Client: The site I want to bind poses a mixed chemical problem: greasy phenylalanines share a strand surface with positive arginines and a lysine, and a negative glutamate sits among them. A binder has to satisfy both oil and charge. The target is an exosome protein from an unclassified Candidatus Bathyarchaeota archaeon, possibly just one domain of it. The starting binder is a nanobody.

Target sequence: MHEEKLIKTAEITVFAHATEDEEKVKQAIKRIAPYEHSFEEQRLSGHYEDPITLLKSKISKKKEASDLLSNIISKLSSLDRQTLLDELPNRVDPQGNLFLRLDKQKAFNGKITLHENDPIRIKFKFQLPHKADPSLTIREYIVNLEEDET
Starting nanobody sequence: QVQLVESGGGSVQAGGSLRLSCAASGYPGPMDVMGWFRQAPGKEREGVAALITDGSITYYADSVKGRFTVSLDNAKNTVYLQMNSLKPEDTALYYCAASLDASGLTTQDEGSFYWGQGTQVTVSA

A model of the two together, with the target as the first chain:
Amino acid sequence: MHEEKLIKTAEITVFAHATEDEEKVKQAIKRIAPYEHSFEEQRLSGHYEDPITLLKSKISKKKEASDLLSNIISKLSSLDRQTLLDELPNRVDPQGNLFLRLDKQKAFNGKITLHENDPIRIKFKFQLPHKADPSLTIREYIVNLEEDET
Amino acid sequence: QVQLVESGGGSVQAGGSLRLSCAASGYPGPMDVMGWFRQAPGKEREGVAALITDGSITYYADSVKGRFTVSLDNAKNTVYLQMNSLKPEDTALYYCAASLDASGLTTQDEGSFYWGQGTQVTVSA
């Protein structure tokens, strides 16, 4: 309840390489985030000028953004959750954004796993109290999500 | 506190070369995106070159393709811009930028970027 009011939005970003089926990449996102999506698409030029599509979807409803983070935390393995908490200073910026990177290939099967190479990127924008330490505040938010799931 | 420190700017004749460096410090982990922007007097800041730090994607503005090369030394948290065949139109203040968010390749969301102070590049005819 109170946790939902700390998250304003979520934004999902993924690259679809020329050899990938763009619709399957969108479906992997929908498996993790089963909400209405209006994908923005932008064509980029890769290292060898091969086409790469940047797919972006913004989740503007606070409840959906909060539910997304709660669902991710609940489905991460214990090892991945501990890794996320240990690395939080590396994944939180001074403006209160939390950055997650999930395995794109496993997401197609509905599995939520941390992964660094060619991931699904999810940015959560938190509304933090004035002068609050972003990393500590977001850590407490995540820890309290775990406790509420007992 | 995060710092991005540019170096390597200077004055050069048209057709010459310069190599810019940008070292990131005070940040606990590696960035997702690093790159270069530039701003000429009286003009808006524009993206020049950027890369995803895992090496998967490199971006170049059309005006610099084939002349400029961006590269990264992950061990040093340092991005480089090799500028060849320089033209007077390349004269600008060059900024290093870094983000935890790969969408920063294509957006100007200030909340996603850390910025350096800039290094001047001047190309004389």

Consultant: Residues are counted sequentially along each chain, not by an antibody numbering scheme. Everything I say about structure and binding, however plausible, is computed, and none of it has been measured. In the starting model, CDR1 and CDR3 of the binder face the target's Arg101, Arg121, Lys123 and Phe99, while CDR2 lies near the target's Phe15.

Client: Take D32L first. Asp32 is in the binder's CDR1 and forms salt bridges with the target's Arg101 and Arg121. What is the expected binding outcome?

Consultant: Probably much diminished binding, so the starting design remains the working design. The prediction doesn't settle on a reliable placement for this variant, so Leu32 has no contacts to interpret. The likely reason is charge: leucine cannot pair with two arginines.

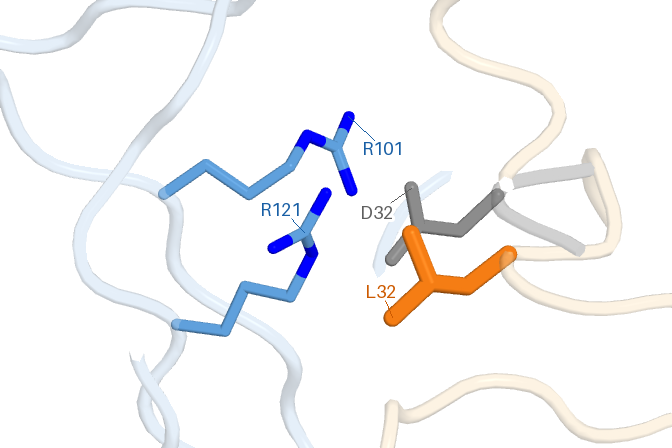
Close-up of D32L, with the old aspartate in gray, the new leucine in orange and the target's Arg101 and Arg121 in blue. These views use one predicted model apiece and draw its polar contacts as dashes; a bond that most other predictions lack is treated as absent in the text.

Client: Next, a double variant in CDR3, L100T with D109N. Leu100 lies against the target's Asp93 and Phe99, and Asp109 forms a salt bridge with the target's Lys123. Can the pair be regarded as beneficial for engagement of the target?

Consultant: No, it is predicted to be inconsequential, and the working design stays. Thr100 still rests on Phe99, but Asn109 has no lasting contact with the target. The binder also shifts: its Asp101 loses a salt bridge with Lys123, while its Asp54 gains one with Arg121. That exchange of charge pairs may be why the result is level, though the two substitutions can't be judged separately.

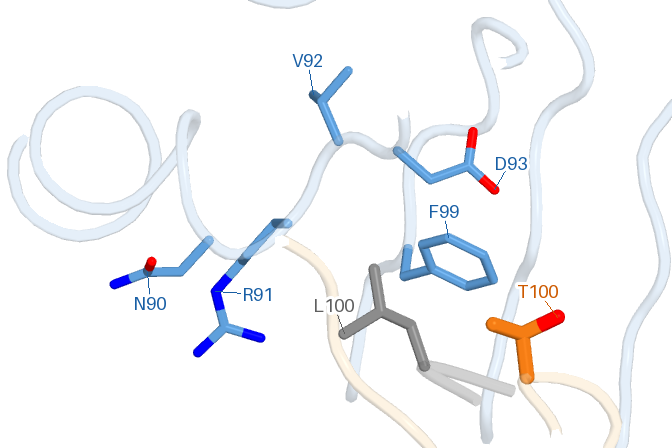
Close-up of L100T, with the target's Asn90, Arg91, Val92, Asp93 and Phe99.

Client: Now Y114L, near the end of CDR3, where Tyr114 sits against the target's Pro94. Would this variant outcompete the working design for the target?

Consultant: Plausibly not; the predictions have them evenly matched, and the working design is kept. Leu114 loses the contact with Pro94. Elsewhere, the binder's Ile57 now reaches the target's Leu44, while its Thr106 no longer lies against Gln42. The ring at 114 probably contributes little here.

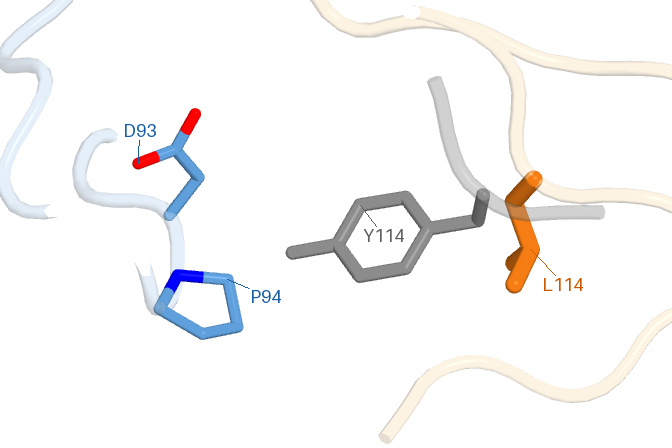
Close-up of Y114L, with the target's Asp93 and Pro94.

Client: What about T58A in CDR2? Thr58 hydrogen-bonds to the target's His47. If the substitution went into the binder, would the complex be more or less stable?

Consultant: About equally stable, by prediction, so nothing is carried forward. Ala58 cannot make that side-chain hydrogen bond and only grazes the target's Ser45 and Gly46. In CDR1, the backbone of the binder's Pro30 gains a hydrogen bond to Arg101, while Pro28 loses its contact with Asn90. The lost hydrogen bond was probably worth little, or was offset by the new one.

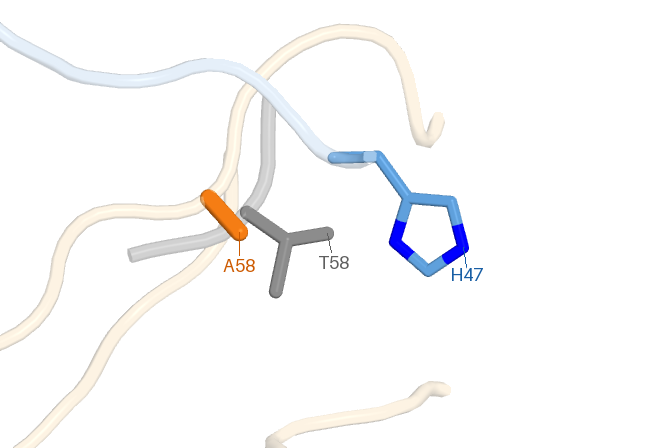
Close-up of T58A, with the target's His47.

Client: Another CDR3 pair: G111Y with Y114N. Gly111 makes only slight contact with the target's Gln95, and Tyr114 sits against Pro94. What is the expected binding outcome?

Consultant: Probably unchanged binding, and the working design stands. Neither Tyr111 nor Asn114 keeps a lasting contact with the target. As with Y114L, losing the contact at Pro94 carries no visible predicted cost, which suggests that this edge of the interface is undemanding.

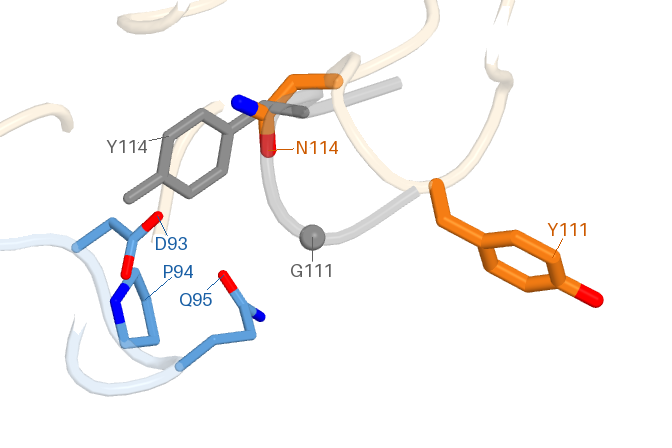
Close-up of Y114N and G111Y, with the target's Asp93, Pro94 and Gln95.

Client: Then I52L in CDR2. Ile52 lies against the target's Phe15. Can the substitution be regarded as beneficial for engagement of the target?

Consultant: Yes, it is predicted to be beneficial, and I52L joins the working design. Leu52 touches the same phenylalanine, so the contacts alone don't explain the gain. Both side chains are greasy and equal in size but branch differently, so a better fit against the ring is possible.

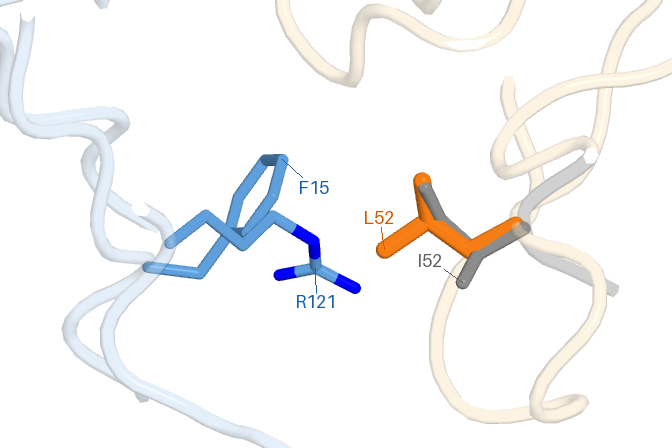
Close-up of I52L, with the target's Phe15 and Arg121.

Client: D101P, in CDR3. Asp101 forms a salt bridge with the target's Lys123 and lies against Phe99, though it is also close to Glu11, which has the same charge. Would this variant outcompete the working design?

Consultant: No, plausibly it would lose by a wide margin, so Asp101 stays. The variant has no trustworthy predicted placement, and Pro101 therefore has no contacts to report. Proline carries no charge to offer the lysine, which probably matters more than the relief from Glu11.

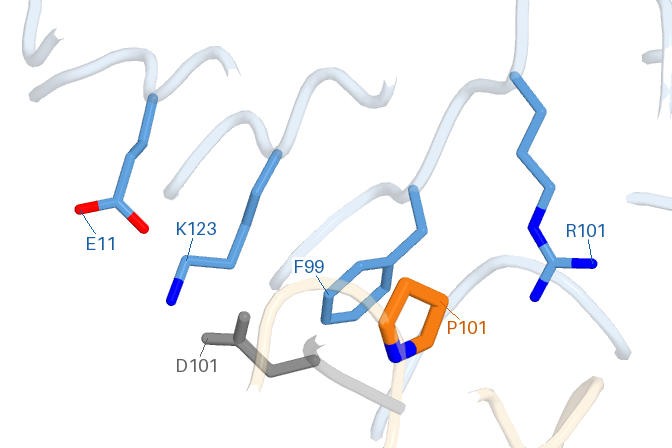
Close-up of D101P, with the variant laid onto the earlier design's pose, and the target's Glu11, Phe99, Arg101 and Lys123.

Client: G104A is also in CDR3, but Gly104 has no lasting contact with the target. Would the complex be more or less stable with it?

Consultant: More stable, according to the prediction, and G104A is carried forward. Ala104 doesn't touch the target either, so direct contact can't account for the gain. Alanine is less flexible than glycine, so a steadier loop is one possibility.

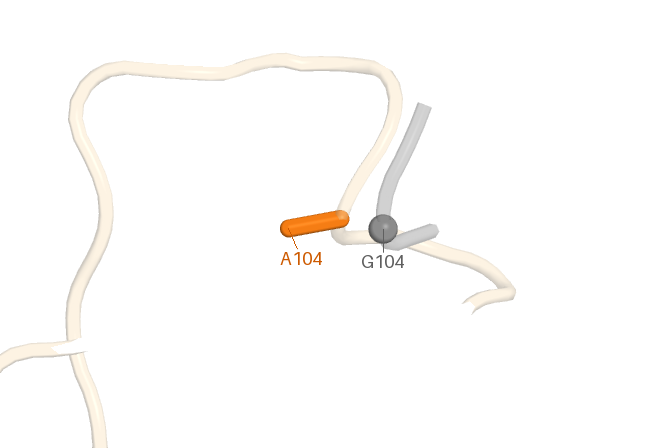
Close-up of G104A, where no target residue is close enough to be drawn.

Client: Now P30S in CDR1 together with G55L in CDR2. The backbone of residue 30 hydrogen-bonds to the target's Arg101, and Gly55 has no lasting contact. What is the expected binding outcome?

Consultant: Probably improved binding, and both substitutions enter the working design. Ser30 keeps the backbone hydrogen bond. Leu55 now lies against the target's Phe15, His17 and Asp118, while the binder's Ile57 gives up a contact with His17. The added greasy surface beside Phe15 is a likely contributor, but the pair was tested only together, so neither can claim the credit.

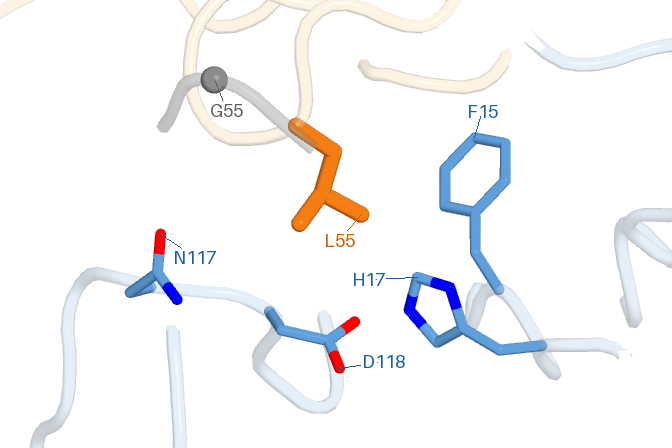
Close-up of G55L, with the target's Phe15, His17, Asn117 and Asp118.

Client: Next, D54H in CDR2 with T106Y in CDR3. Asp54 forms a salt bridge with the target's Arg121 and hydrogen-bonds to the backbone of Asp118. Thr106 hydrogen-bonds to Gln42 and also touches Leu44. Can this pair be regarded as beneficial?

Consultant: No, it is predicted to be detrimental, so the working design keeps Asp54 and Thr106. His54 just brushes the target's Glu116 and Asn117, and Tyr106 keeps only Leu44. New contacts from the binder's Ser30 to Asn90 and from its Asp32 to Arg121 don't make up the difference. Losing the negative charge opposite Arg121 is a likely cause, but the share of each substitution is unknown.

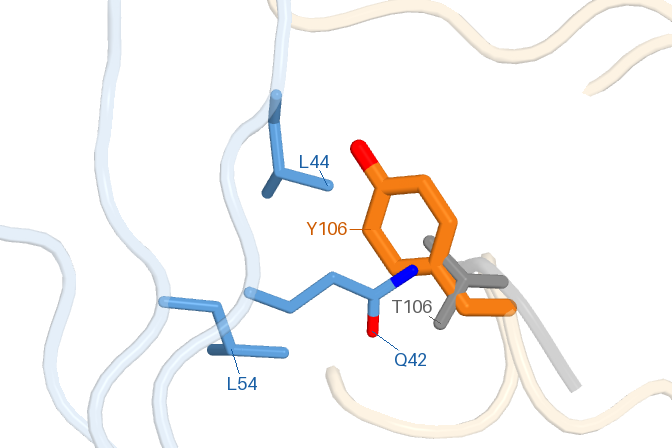
Close-up of T106Y, with the target's Gln42, Leu44 and Leu54.

Client: S103A in CDR3: Ser103 rests against the target's Lys56. Would this variant outcompete the working design?

Consultant: Plausibly not; they look evenly matched in the predictions, and the serine stays. Ala103 rests on the same lysine, and the binder's Tyr59 picks up a contact with Leu44. The serine's hydroxyl group is probably not needed for this contact.

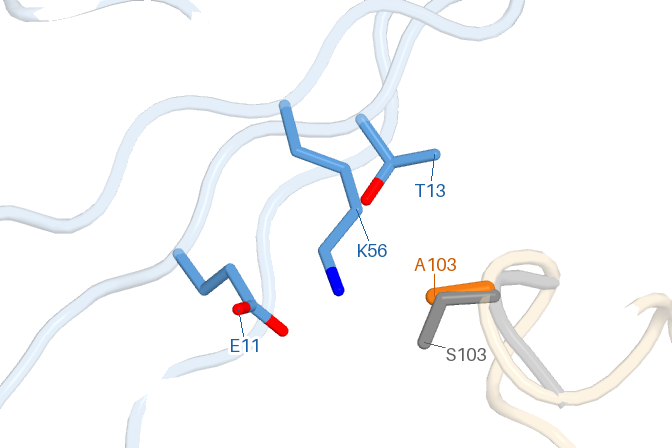
Close-up of S103A, with the target's Glu11, Thr13 and Lys56.

Client: G111R puts a long, positive side chain where Gly111 has only slight contact with Gln95. If it went into the binder, would the complex be more or less stable?

Consultant: About equally stable, by prediction, and the working design is unchanged. The new contact is a hydrogen bond from the backbone of Arg111 to Gln95. The arginine's charge finds no partner on the target in this model, which may be why nothing is gained.

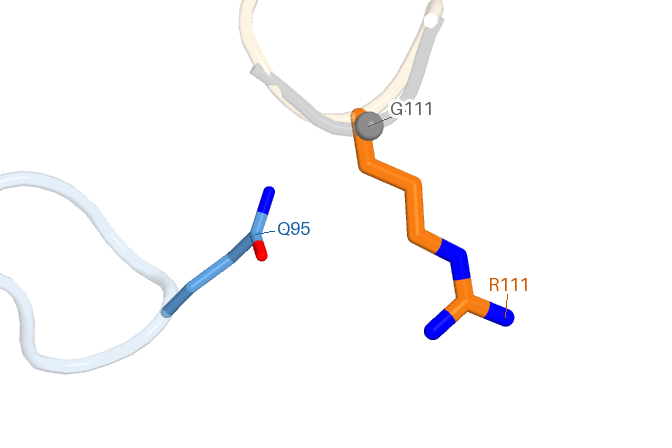
Close-up of G111R, with the target's Gln95.

Client: Back to position 100, with L100G. In the working design, Leu100 lies against the target's Arg91, Asp93 and Phe99. What is the expected binding outcome?

Consultant: Probably much diminished binding, so Leu100 is retained. Gly100 has only a faint contact with Phe99, and a new hydrogen bond from the binder's Ser103 to Lys56 doesn't compensate. Glycine has no side chain with which to cover the phenylalanine, and that is the likely loss.

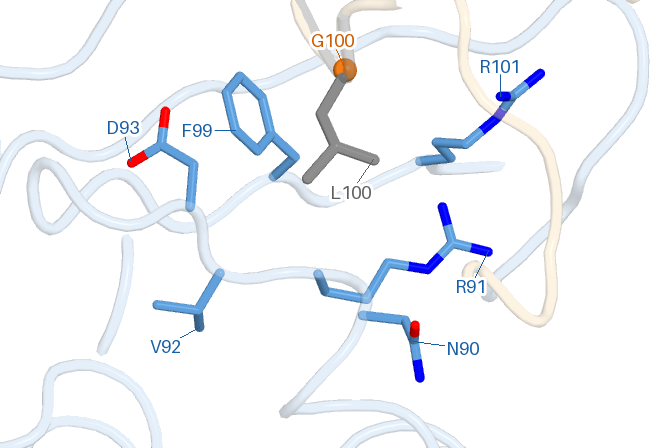
Close-up of L100G, with the target's Asn90, Arg91, Val92, Asp93, Phe99 and Arg101.

Client: Now three CDR3 substitutions at once: A102G, G111R and S112Y. Ala102 touches the target's Phe15 and Arg121, Gly111 slightly touches Gln95, and Ser112 has no lasting contact. Can the set be regarded as beneficial?

Consultant: Yes, it is predicted to be beneficial, and all three are carried forward. Gly102 keeps only a trace of the old contacts, and Tyr112 doesn't settle on the target. Arg111 now forms a salt bridge with Glu11, despite lying near the like-charged Lys56 and Lys123. The binder's Phe113 gains contacts with Asp93 and Gln95, and its Tyr59 with Leu44. The new charge pair may help, but G111R alone brought no gain, so the credit belongs to the set.

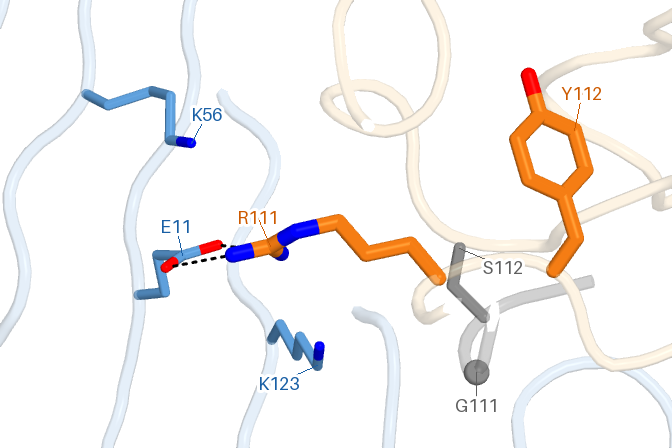
Close-up of G111R and S112Y, with the old binder laid onto the new pose, and the target's Glu11, Lys56 and Lys123.

Client: Y27K in CDR1 with D101Y in CDR3. Tyr27 lies against the target's Asn90 and hydrogen-bonds to its backbone. Asp101 still pairs with Lys123 and touches Phe99, close to Glu11. Would this variant outcompete the working design?

Consultant: No, plausibly it would lose heavily, and the working design is kept. Lys27 still touches Asn90 but loses the hydrogen bond. Tyr101 still covers Phe99 but cannot form a salt bridge with Lys123. The binder's Tyr59, Leu105 and Thr106 also lose contacts with Leu44, Phe15 and Gln42. The missing negative charge at 101 is a likely factor, though the two substitutions were not separated.

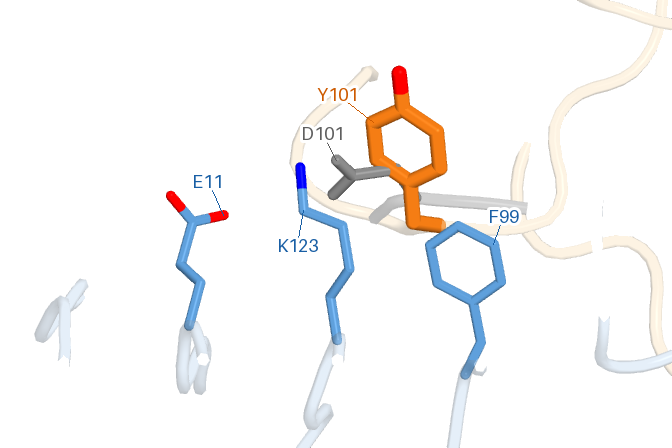
Close-up of D101Y, with the target's Glu11, Phe99 and Lys123.

Client: And L100P? Leu100 now touches the target's Arg91, Val92, Asp93 and Phe99. Would the complex be more or less stable?

Consultant: Less stable, according to the prediction, so the leucine stays. Pro100 keeps Phe99 but loses the other three contacts. Its smaller greasy surface probably covers less of the target.

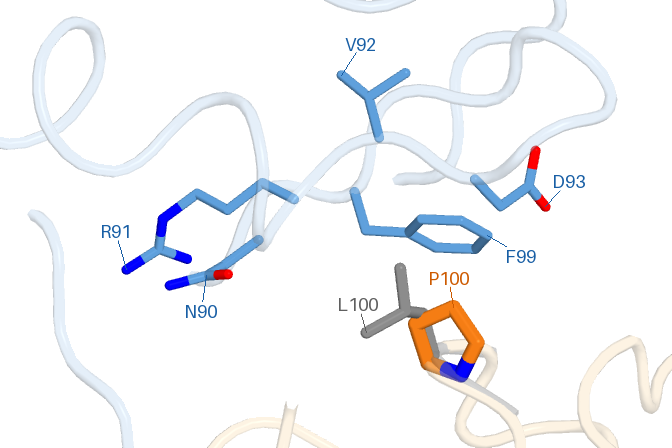
Close-up of L100P, with the target's Asn90, Arg91, Val92, Asp93 and Phe99.

Client: Which design stands as the overall best?

Consultant: The one carrying P30S, I52L, G55L, A102G, G104A, G111R and S112Y. It is predicted to bind far better than the start, and its modelled interface is confident.

Final nanobody sequence: QVQLVESGGGSVQAGGSLRLSCAASGYPGSMDVMGWFRQAPGKEREGVAALLTDLSITYYADSVKGRFTVSLDNAKNTVYLQMNSLKPEDTALYYCAASLDGSALTTQDERYFYWGQGTQVTVSA

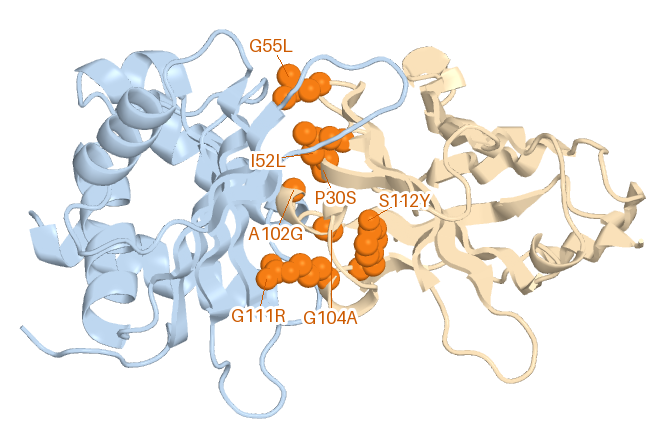
The whole final complex, with the target in pale blue, the binder in pale orange and the side chains that differ from the start as orange spheres.

Client: So what does this target want from a binder?

Consultant: First, the predictions favor negative charge facing the basic patch. Asp32 opposite Arg101 and Arg121 is the clearest case, since leucine there is heavily penalized. Asp101 opposite Lys123 also looks important: proline fails badly, and so does tyrosine, though that came with Y27K. One caution is that the L100T and D109N pair loses the Asp101 salt bridge in its model without falling behind. Asp54 opposite Arg121 is worth keeping, but its replacement was tested only alongside T106Y.

Second, they favor greasy side chains over the phenylalanines. Leu52 and Leu55 suit Phe15, with Leu55's part less certain because it arrived with P30S. Leu100 suits Phe99 and its neighbors: glycine is much worse there and proline is worse. Threonine held level, but in the earlier starting design and alongside D109N.

Third, Glu11 can accept a positive partner. Arg111 fills that role in the final model, but its benefit appears only together with A102G and S112Y.

Other positions are more forgiving. Tyr114, Thr58 and Ser103 can each be trimmed with no predicted change, so they are reasonable places to adjust other properties. What the predictions advise against is removing the acids at 32 and 101, or shrinking Leu100 to glycine or swapping it for proline.